Side-chain swaps in a nanobody modelled against bacterial acylphosphatase

A methionine on a strand of the target, a bacterial acylphosphatase, lay among several side chains of the starting nanobody. Nearby were a phenylalanine, a threonine and a loop bearing an aspartate. All structures and effects on binding described here were computed from a prediction of the complex, not measured.

Target sequence: MPTIATRRYLISGMVQGVGFRWFTQAEGNRLGVSGWVRNLPSGQVEAVARGTASQLDAFESMLRQGPDGAFVTDLHFSENSDDLTGLTSFEIRS

Starting nanobody sequence: EVQLVESGGGLVQPGGSLRLSCAASGVTGSVLAMGWFRQAPGKGREFVATHILKRGIERTNYADSVKGRFTISRDNAGNSVYLQMNSLRAEDTAVYYCLFVIQDRRYGGRLVEYWGQGTQVTVSS

The predicted pose of the binder on its target:
């Protein structure tokens, strides 16, 4: 069976107010990745995502690209993941 | 090195207008995005407006709280960005920061964020 992992992403740049959270939700659901995304007070976007390494690599590639209205300047992740029990889809949180 | 200087802040009554300016110097590359953020007392920095050039297409975006009241624009040279703020409200009180994203030749064409030092806008009767 493929190994399931959880990653926490911090995305920097012009990433808030540009449709980034909607883009992230759509790509997560399309790729079969479960988790959530929110805006941080720092101006960054935070995403926590659960899937196979292959799914998460594809997800990360889409985050680095972002929607047409965004400019991603940096992306950092860690595998210091929390409880995603019960999530079967990708959602936006506040 | 790139430096951003904001100006145009000040004290204004509710319903008034201000125009913020942000001028970049030392640019050695392509300016791909410009924006305005603000930080009210006791709050995090929040998005206000962006002007983005991506794949030759210019796009603007605004926070819902400022749509219809604020307008972002830039000069023809692309090294200055402006924020026209109309119908100002008390909740618009904040330090306003500009941000440029530059594909900077000094860093091998990497995208670099440059922030201004901020200009105070105070809306009070």
């Amino acid at each position: 069976m493929p190994t399931i992992a959880t990653r926490r992403y911090l995305i920097s740049g012009m990433v808030q107010g540009v449709g980034f959270r909607w883009f992230t939700q759509a790509e997560g659901n399309r790729l079969g990745v479960s988790g959530w995304v929110r805006n941080l007070p720092s101006g960054q976007v935070e995403a926590v995502a659960r899937g196979t390494a292959s799914q998460l690599d594809a997800f990360e590639s889409m985050l680095r690209q972002g929607p047409d209205g965004a400019f991603v300047t940096d992306l950092h992740f860690s595998e210091n993941s929390d409880d995603l029990t019960g999530l079967t889809s990708f959602e936006i949180r506040s | 090195e790139v430096q951003l200087v904001e100006s145009g802040g000040g004290l204004v009554q509710p319903g008034g207008s201000l125009r913020l300016s942000c001028a970049a110097s030392g640019v050695t590359g392509s300016v791909l995005a410009m924006g305005w953020f603000r930080q009210a007392p006791g709050k995090g920095r929040e998005f206000v407006a962006t002007h983005i050039l991506k794949r030759g297409i210019e796009r603007t975006n605004y926070a819902d709280s400022v749509k219809g009241r604020f307008t972002i624009s830039r000069d023809n040279a692309g090294n200055s960005v402006y924020l026209q703020m109309n119908s100002l409200r008390a909740e618009d009180t904040a330090v306003y920061y500009c941000l440029f994203v530059i594909q900077d030749r000094r860093y091998g064409g990497r995208l670099v964020e440059y922030w201004g030092q901020g200009t105070q806008v105070t809306v009070s009767s």

Residues were numbered sequentially along each chain, without an antibody numbering scheme. Each candidate was made from the baseline, the best design up to that point, and compared with it. Swaps were always in the binder.

The CDR1 and CDR3 pair M34W/V101T was predicted to bind worse than the starting design. Binder M34 had only grazed target M14, while V101 had rested against target T73. The candidate could not be placed reliably on the target, so its new contacts were unknown. Tryptophan added bulk and threonine replaced a methyl with a hydroxyl, but their effects could not be separated.

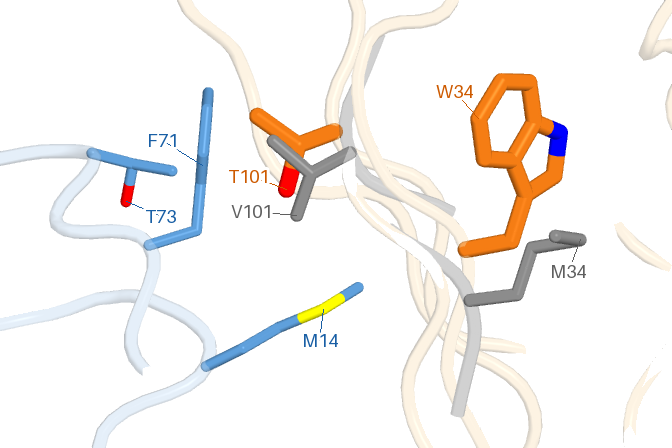
M34W/V101T near target M14, F71 and T73, with old side chains in gray, new ones in orange and target residues in blue. In every panel, a dashed line is a polar contact in that particular model; the text follows the consensus of the predictions, so the two can differ.

With E113N in CDR3, the modelled interface deteriorated. The glutamate had hydrogen-bonded to the target's G13 backbone and to T73, and had also lain against T73. No dependable arrangement emerged with asparagine, which may have been too short to keep those bonds and too polar to compensate through packing.

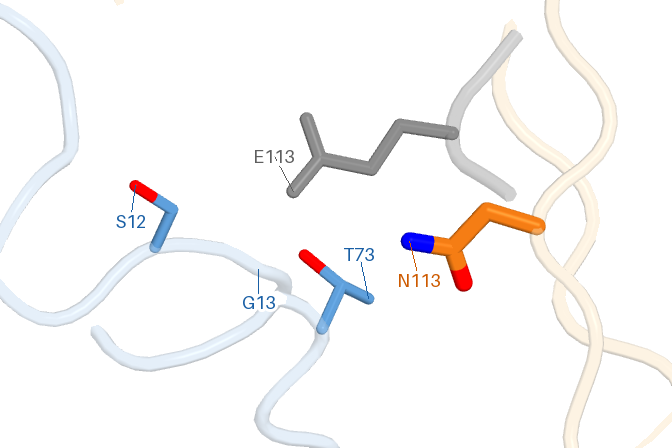
E113N beside target S12, G13 and T73.

L32M in CDR1 left predicted binding essentially unchanged. Leucine and methionine both leaned on target F71, suggesting that the ring accepted either a branched or a flexible nonpolar neighbor of this size. The baseline kept its leucine.

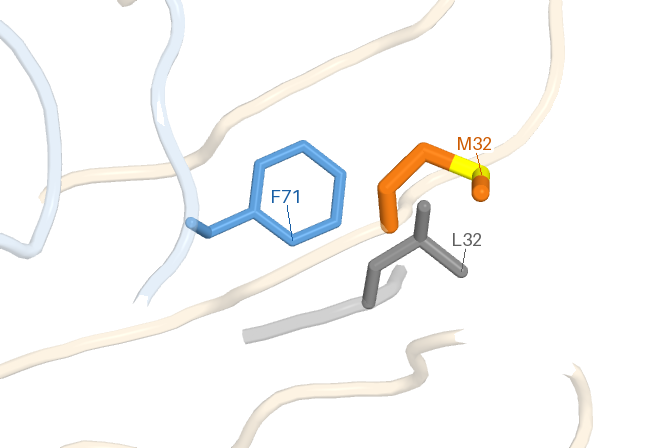
L32M next to target F71.

The CDR3 swap L99F gave a poorer predicted binder. Leucine had made nonpolar contact with target M14, whereas the phenylalanine candidate had no well-defined position on the target. Aromatic rings often pair well with methionine, so the ring's size or rigidity was the likelier problem.

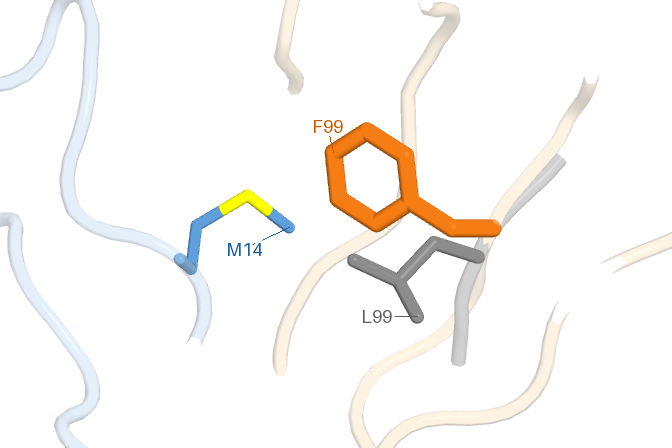
L99F next to target M14.

R59T in CDR2 made no appreciable difference to the modelled interface and was not kept. Arginine had lain against target D68 and formed a salt bridge with it, while threonine only brushed that residue. The ion pair seemed dispensable here, perhaps because binder R55 also paired with D68 in the baseline.

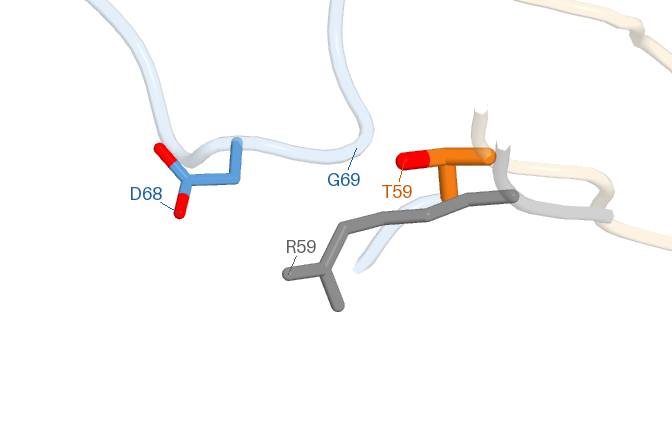
R59T near target D68 and G69.

K54R, also in CDR2, was predicted to bind worse. The lysine had lain along target D68 and hydrogen-bonded to the backbone of Q65, P67 and A70. With arginine, the placement of the nanobody became uncertain. Positive charge was preserved, so the result suggested that these backbone oxygens suited a compact ammonium group better than a broad, flat guanidinium.

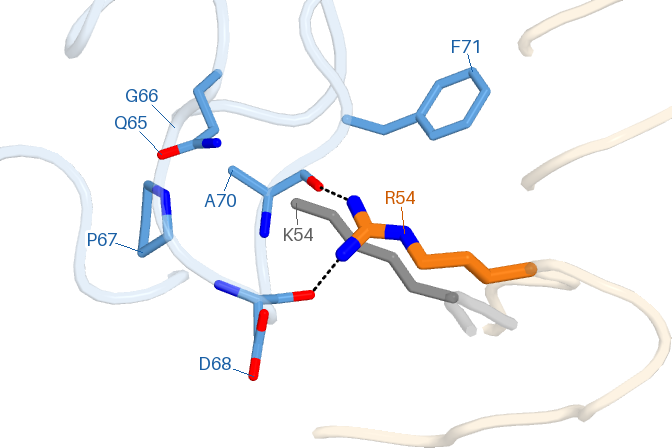
K54R at the target segment running from Q65 to F71.

The modelled interface deteriorated with A33V in CDR1. Alanine had touched both M14 and F71 of the target, and the valine candidate yielded no trustworthy complex. There was probably too little room beside these residues for a branched side chain.

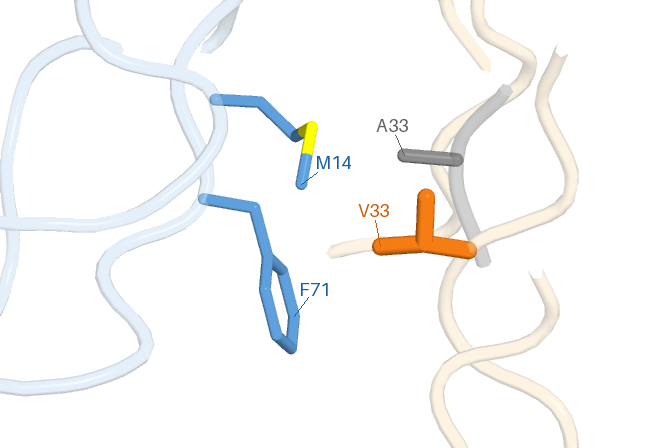
A33V beside target M14 and F71.

A33P/I52M was a poorer predicted binder. Binder A33 had met target M14 and F71, and I52 in CDR2 had met those residues and A70. The new contacts could not be established. Proline might have strained the backbone, or the longer methionine might have crowded the patch, but neither was tested alone.

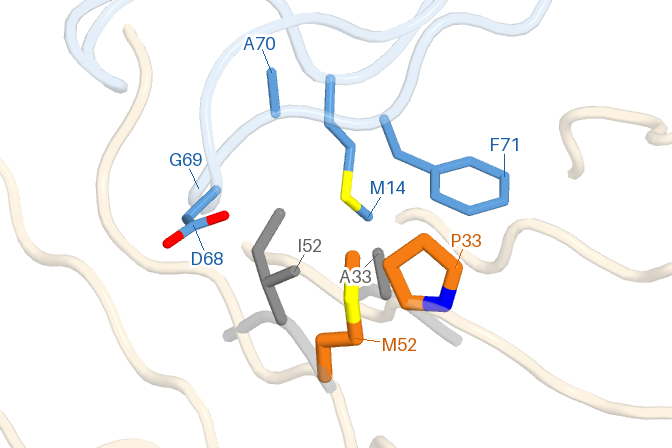
A33P/I52M with target M14, D68, G69, A70 and F71.

T50S in CDR2 improved the modelled interface and became the baseline. Serine stayed against target M14, as threonine had, and framework F37 gained contact with target Q16. Meanwhile, binder K54 lost its bond to the Q65 backbone, R59 its salt bridge to D68, and E113 its packing against T73. Removing a methyl may have let the nanobody settle differently around M14, although the contacts alone did not account for the gain.

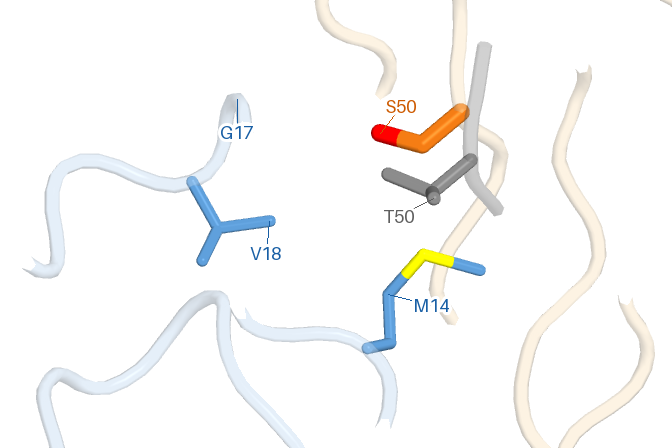
T50S near target M14, G17 and V18.

G35L in CDR1 was predicted to bind far worse than this serine-bearing baseline. Glycine had made only glancing contact with target M14, and with leucine no credible binding geometry was found. The added side chain may have filled space that M14 needed.

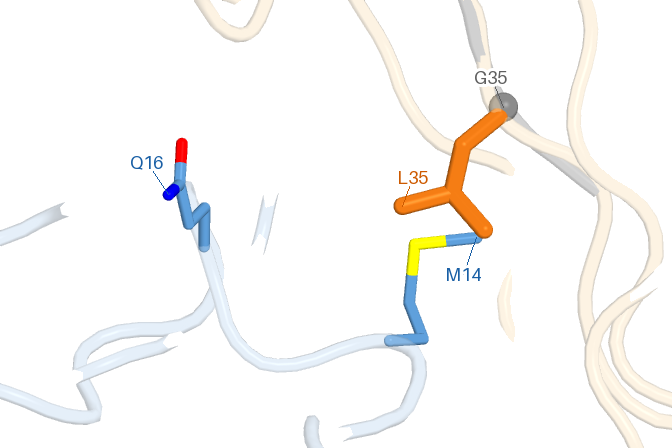
G35L overlaid on the earlier design's pose, with target M14 and Q16.

G35S also caused a large deterioration of the modelled interface. Replacing the glycine at the edge of target M14 again left the complex unresolved. Since both a small polar and a large nonpolar residue fared badly, the position appeared to need either the empty space or the backbone freedom of glycine.

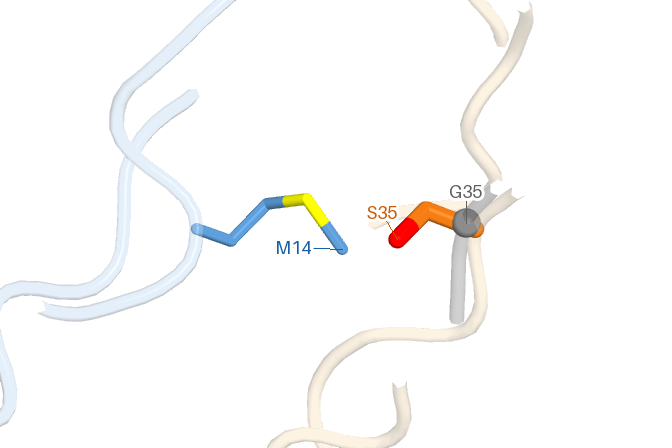
G35S overlaid on the earlier design's pose, with target M14.

L53T/V101L produced a much poorer predicted binder. L53 in CDR2 had just reached target F71, while V101 in this baseline nestled against M14, F71 and T73. The candidate had no reliable placement. Leucine could have overfilled the valine's space, but V101 was never changed alone, and the loss of L53 could also have mattered.

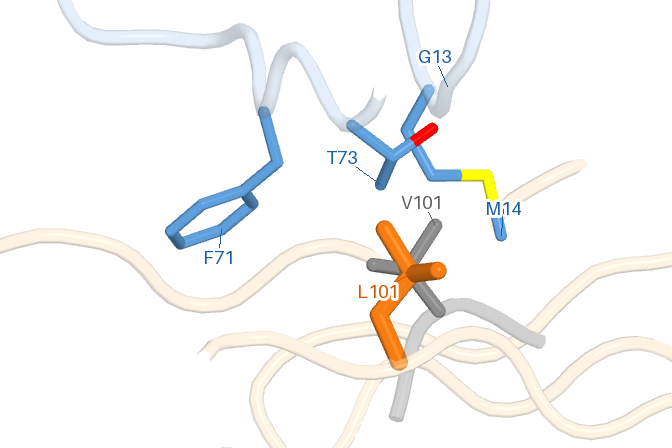
V101L among target G13, M14, F71 and T73.

R59S was predicted to bind worse. In this baseline the arginine only skimmed target D68 and G69, and serine made no lasting contact at all. Binder E113 regained its packing against T73, but F37 lost contact with Q16. Why serine was costly when threonine had been neutral was unclear, though the two were tested on different baselines.

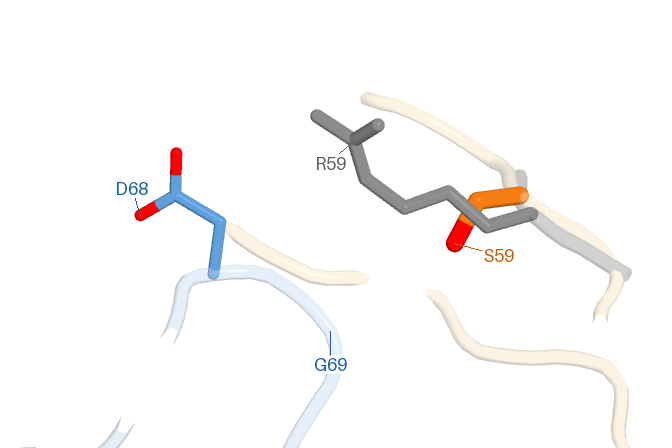
R59S near target D68 and G69.

With L111T in CDR3, the modelled interface deteriorated sharply. Leucine had covered parts of target F71 and T73, and the threonine candidate could not be positioned with any certainty. A shorter, more polar side chain probably offered too little nonpolar surface to span them.

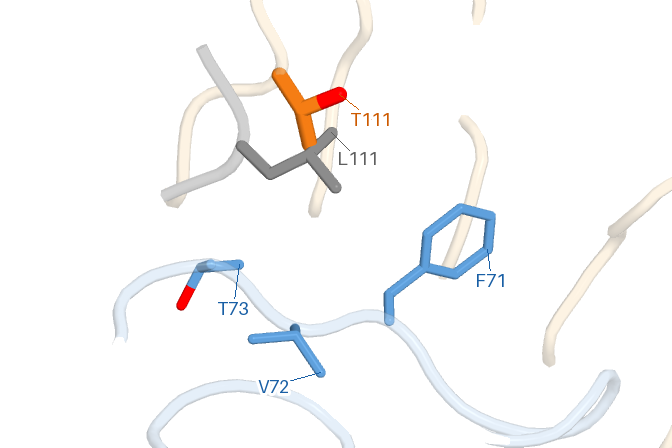
L111T beside target F71, V72 and T73.

I52V/Y107L was a better predicted binder, and both swaps entered the baseline. Isoleucine had contacted target M14, G69 and F71, and valine kept G69 and F71. Neither tyrosine nor leucine at CDR3 position 107 touched the target consistently. Binder K54 recovered its bond to the Q65 backbone, and R59 again lay against D68 and formed a salt bridge. The smaller valine may have let CDR2 fit that loop more closely, but an indirect effect of Y107L could not be excluded.

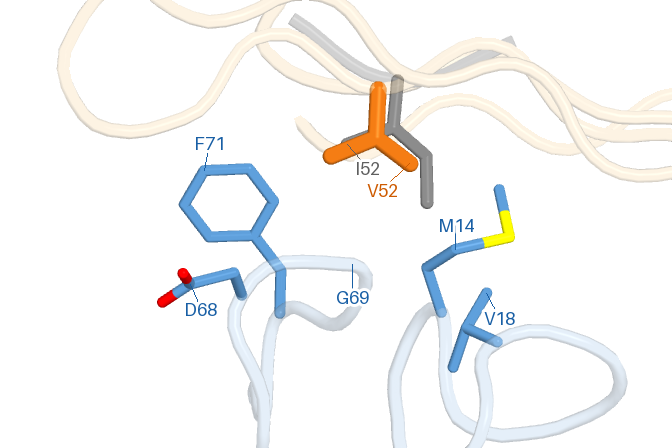
I52V with target M14, V18, D68, G69 and F71.

E113L was predicted to bind better and was carried forward. In this baseline the glutamate's contact was a hydrogen bond to the target's G13 backbone, which leucine traded for packing against G13 and T73. Together with the asparagine result, this suggested that the spot rewarded nonpolar surface, and that a hydrogen bond was not essential.

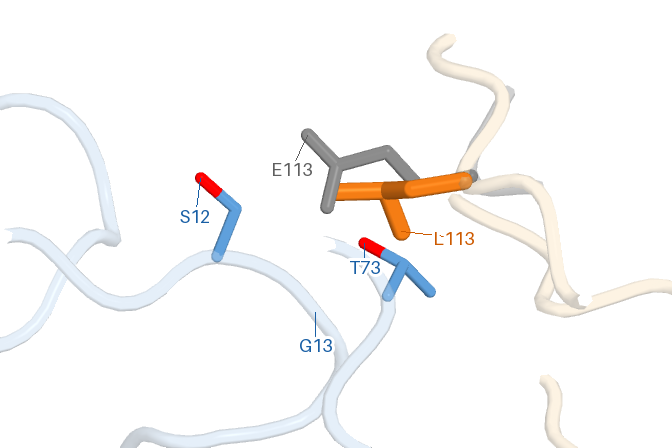
E113L beside target S12, G13 and T73.

The best design overall carried T50S/I52V/Y107L/E113L. It was predicted to bind far better than the starting nanobody, although its modelled interface was only moderately confident.

Final nanobody sequence: EVQLVESGGGLVQPGGSLRLSCAASGVTGSVLAMGWFRQAPGKGREFVASHVLKRGIERTNYADSVKGRFTISRDNAGNSVYLQMNSLRAEDTAVYYCLFVIQDRRLGGRLVLYWGQGTQVTVSS

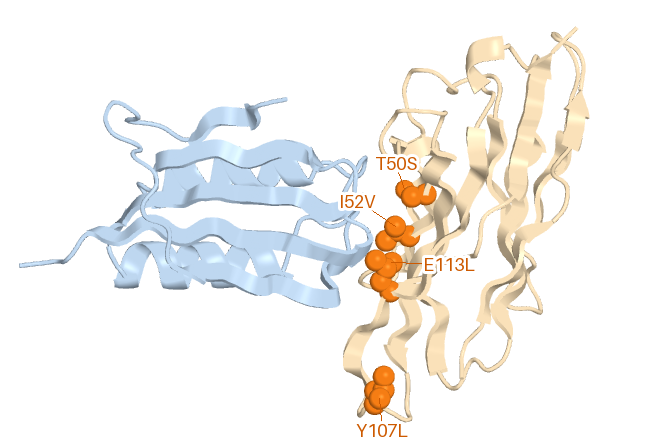
The whole final complex, with the target in pale blue, the binder in pale orange and side chains that differ from the start as orange spheres.

The predictions favored a close, largely nonpolar fit over target M14, F71 and T73. Around M14 they preferred small binder residues, namely A33, G35 and S50, alongside leucine at 99. Toward F71 they accepted leucine or methionine at 32, and the best design had valines at 52 and 101, neither tested in isolation. Over T73 they favored leucines at 111 and 113.

The target's Q65 to A70 segment called for polar partners, with lysine at 54 for its backbone oxygens and arginines at 55 and 59 for D68, though the evidence for R59 was mixed. Framework F37 and F47 against Q16, and a backbone hydrogen bond from R45 to P41, completed the interface but were not varied. The predictions disfavored added bulk at 33, 35 and 99, arginine at 54, and short polar side chains at 111 and 113.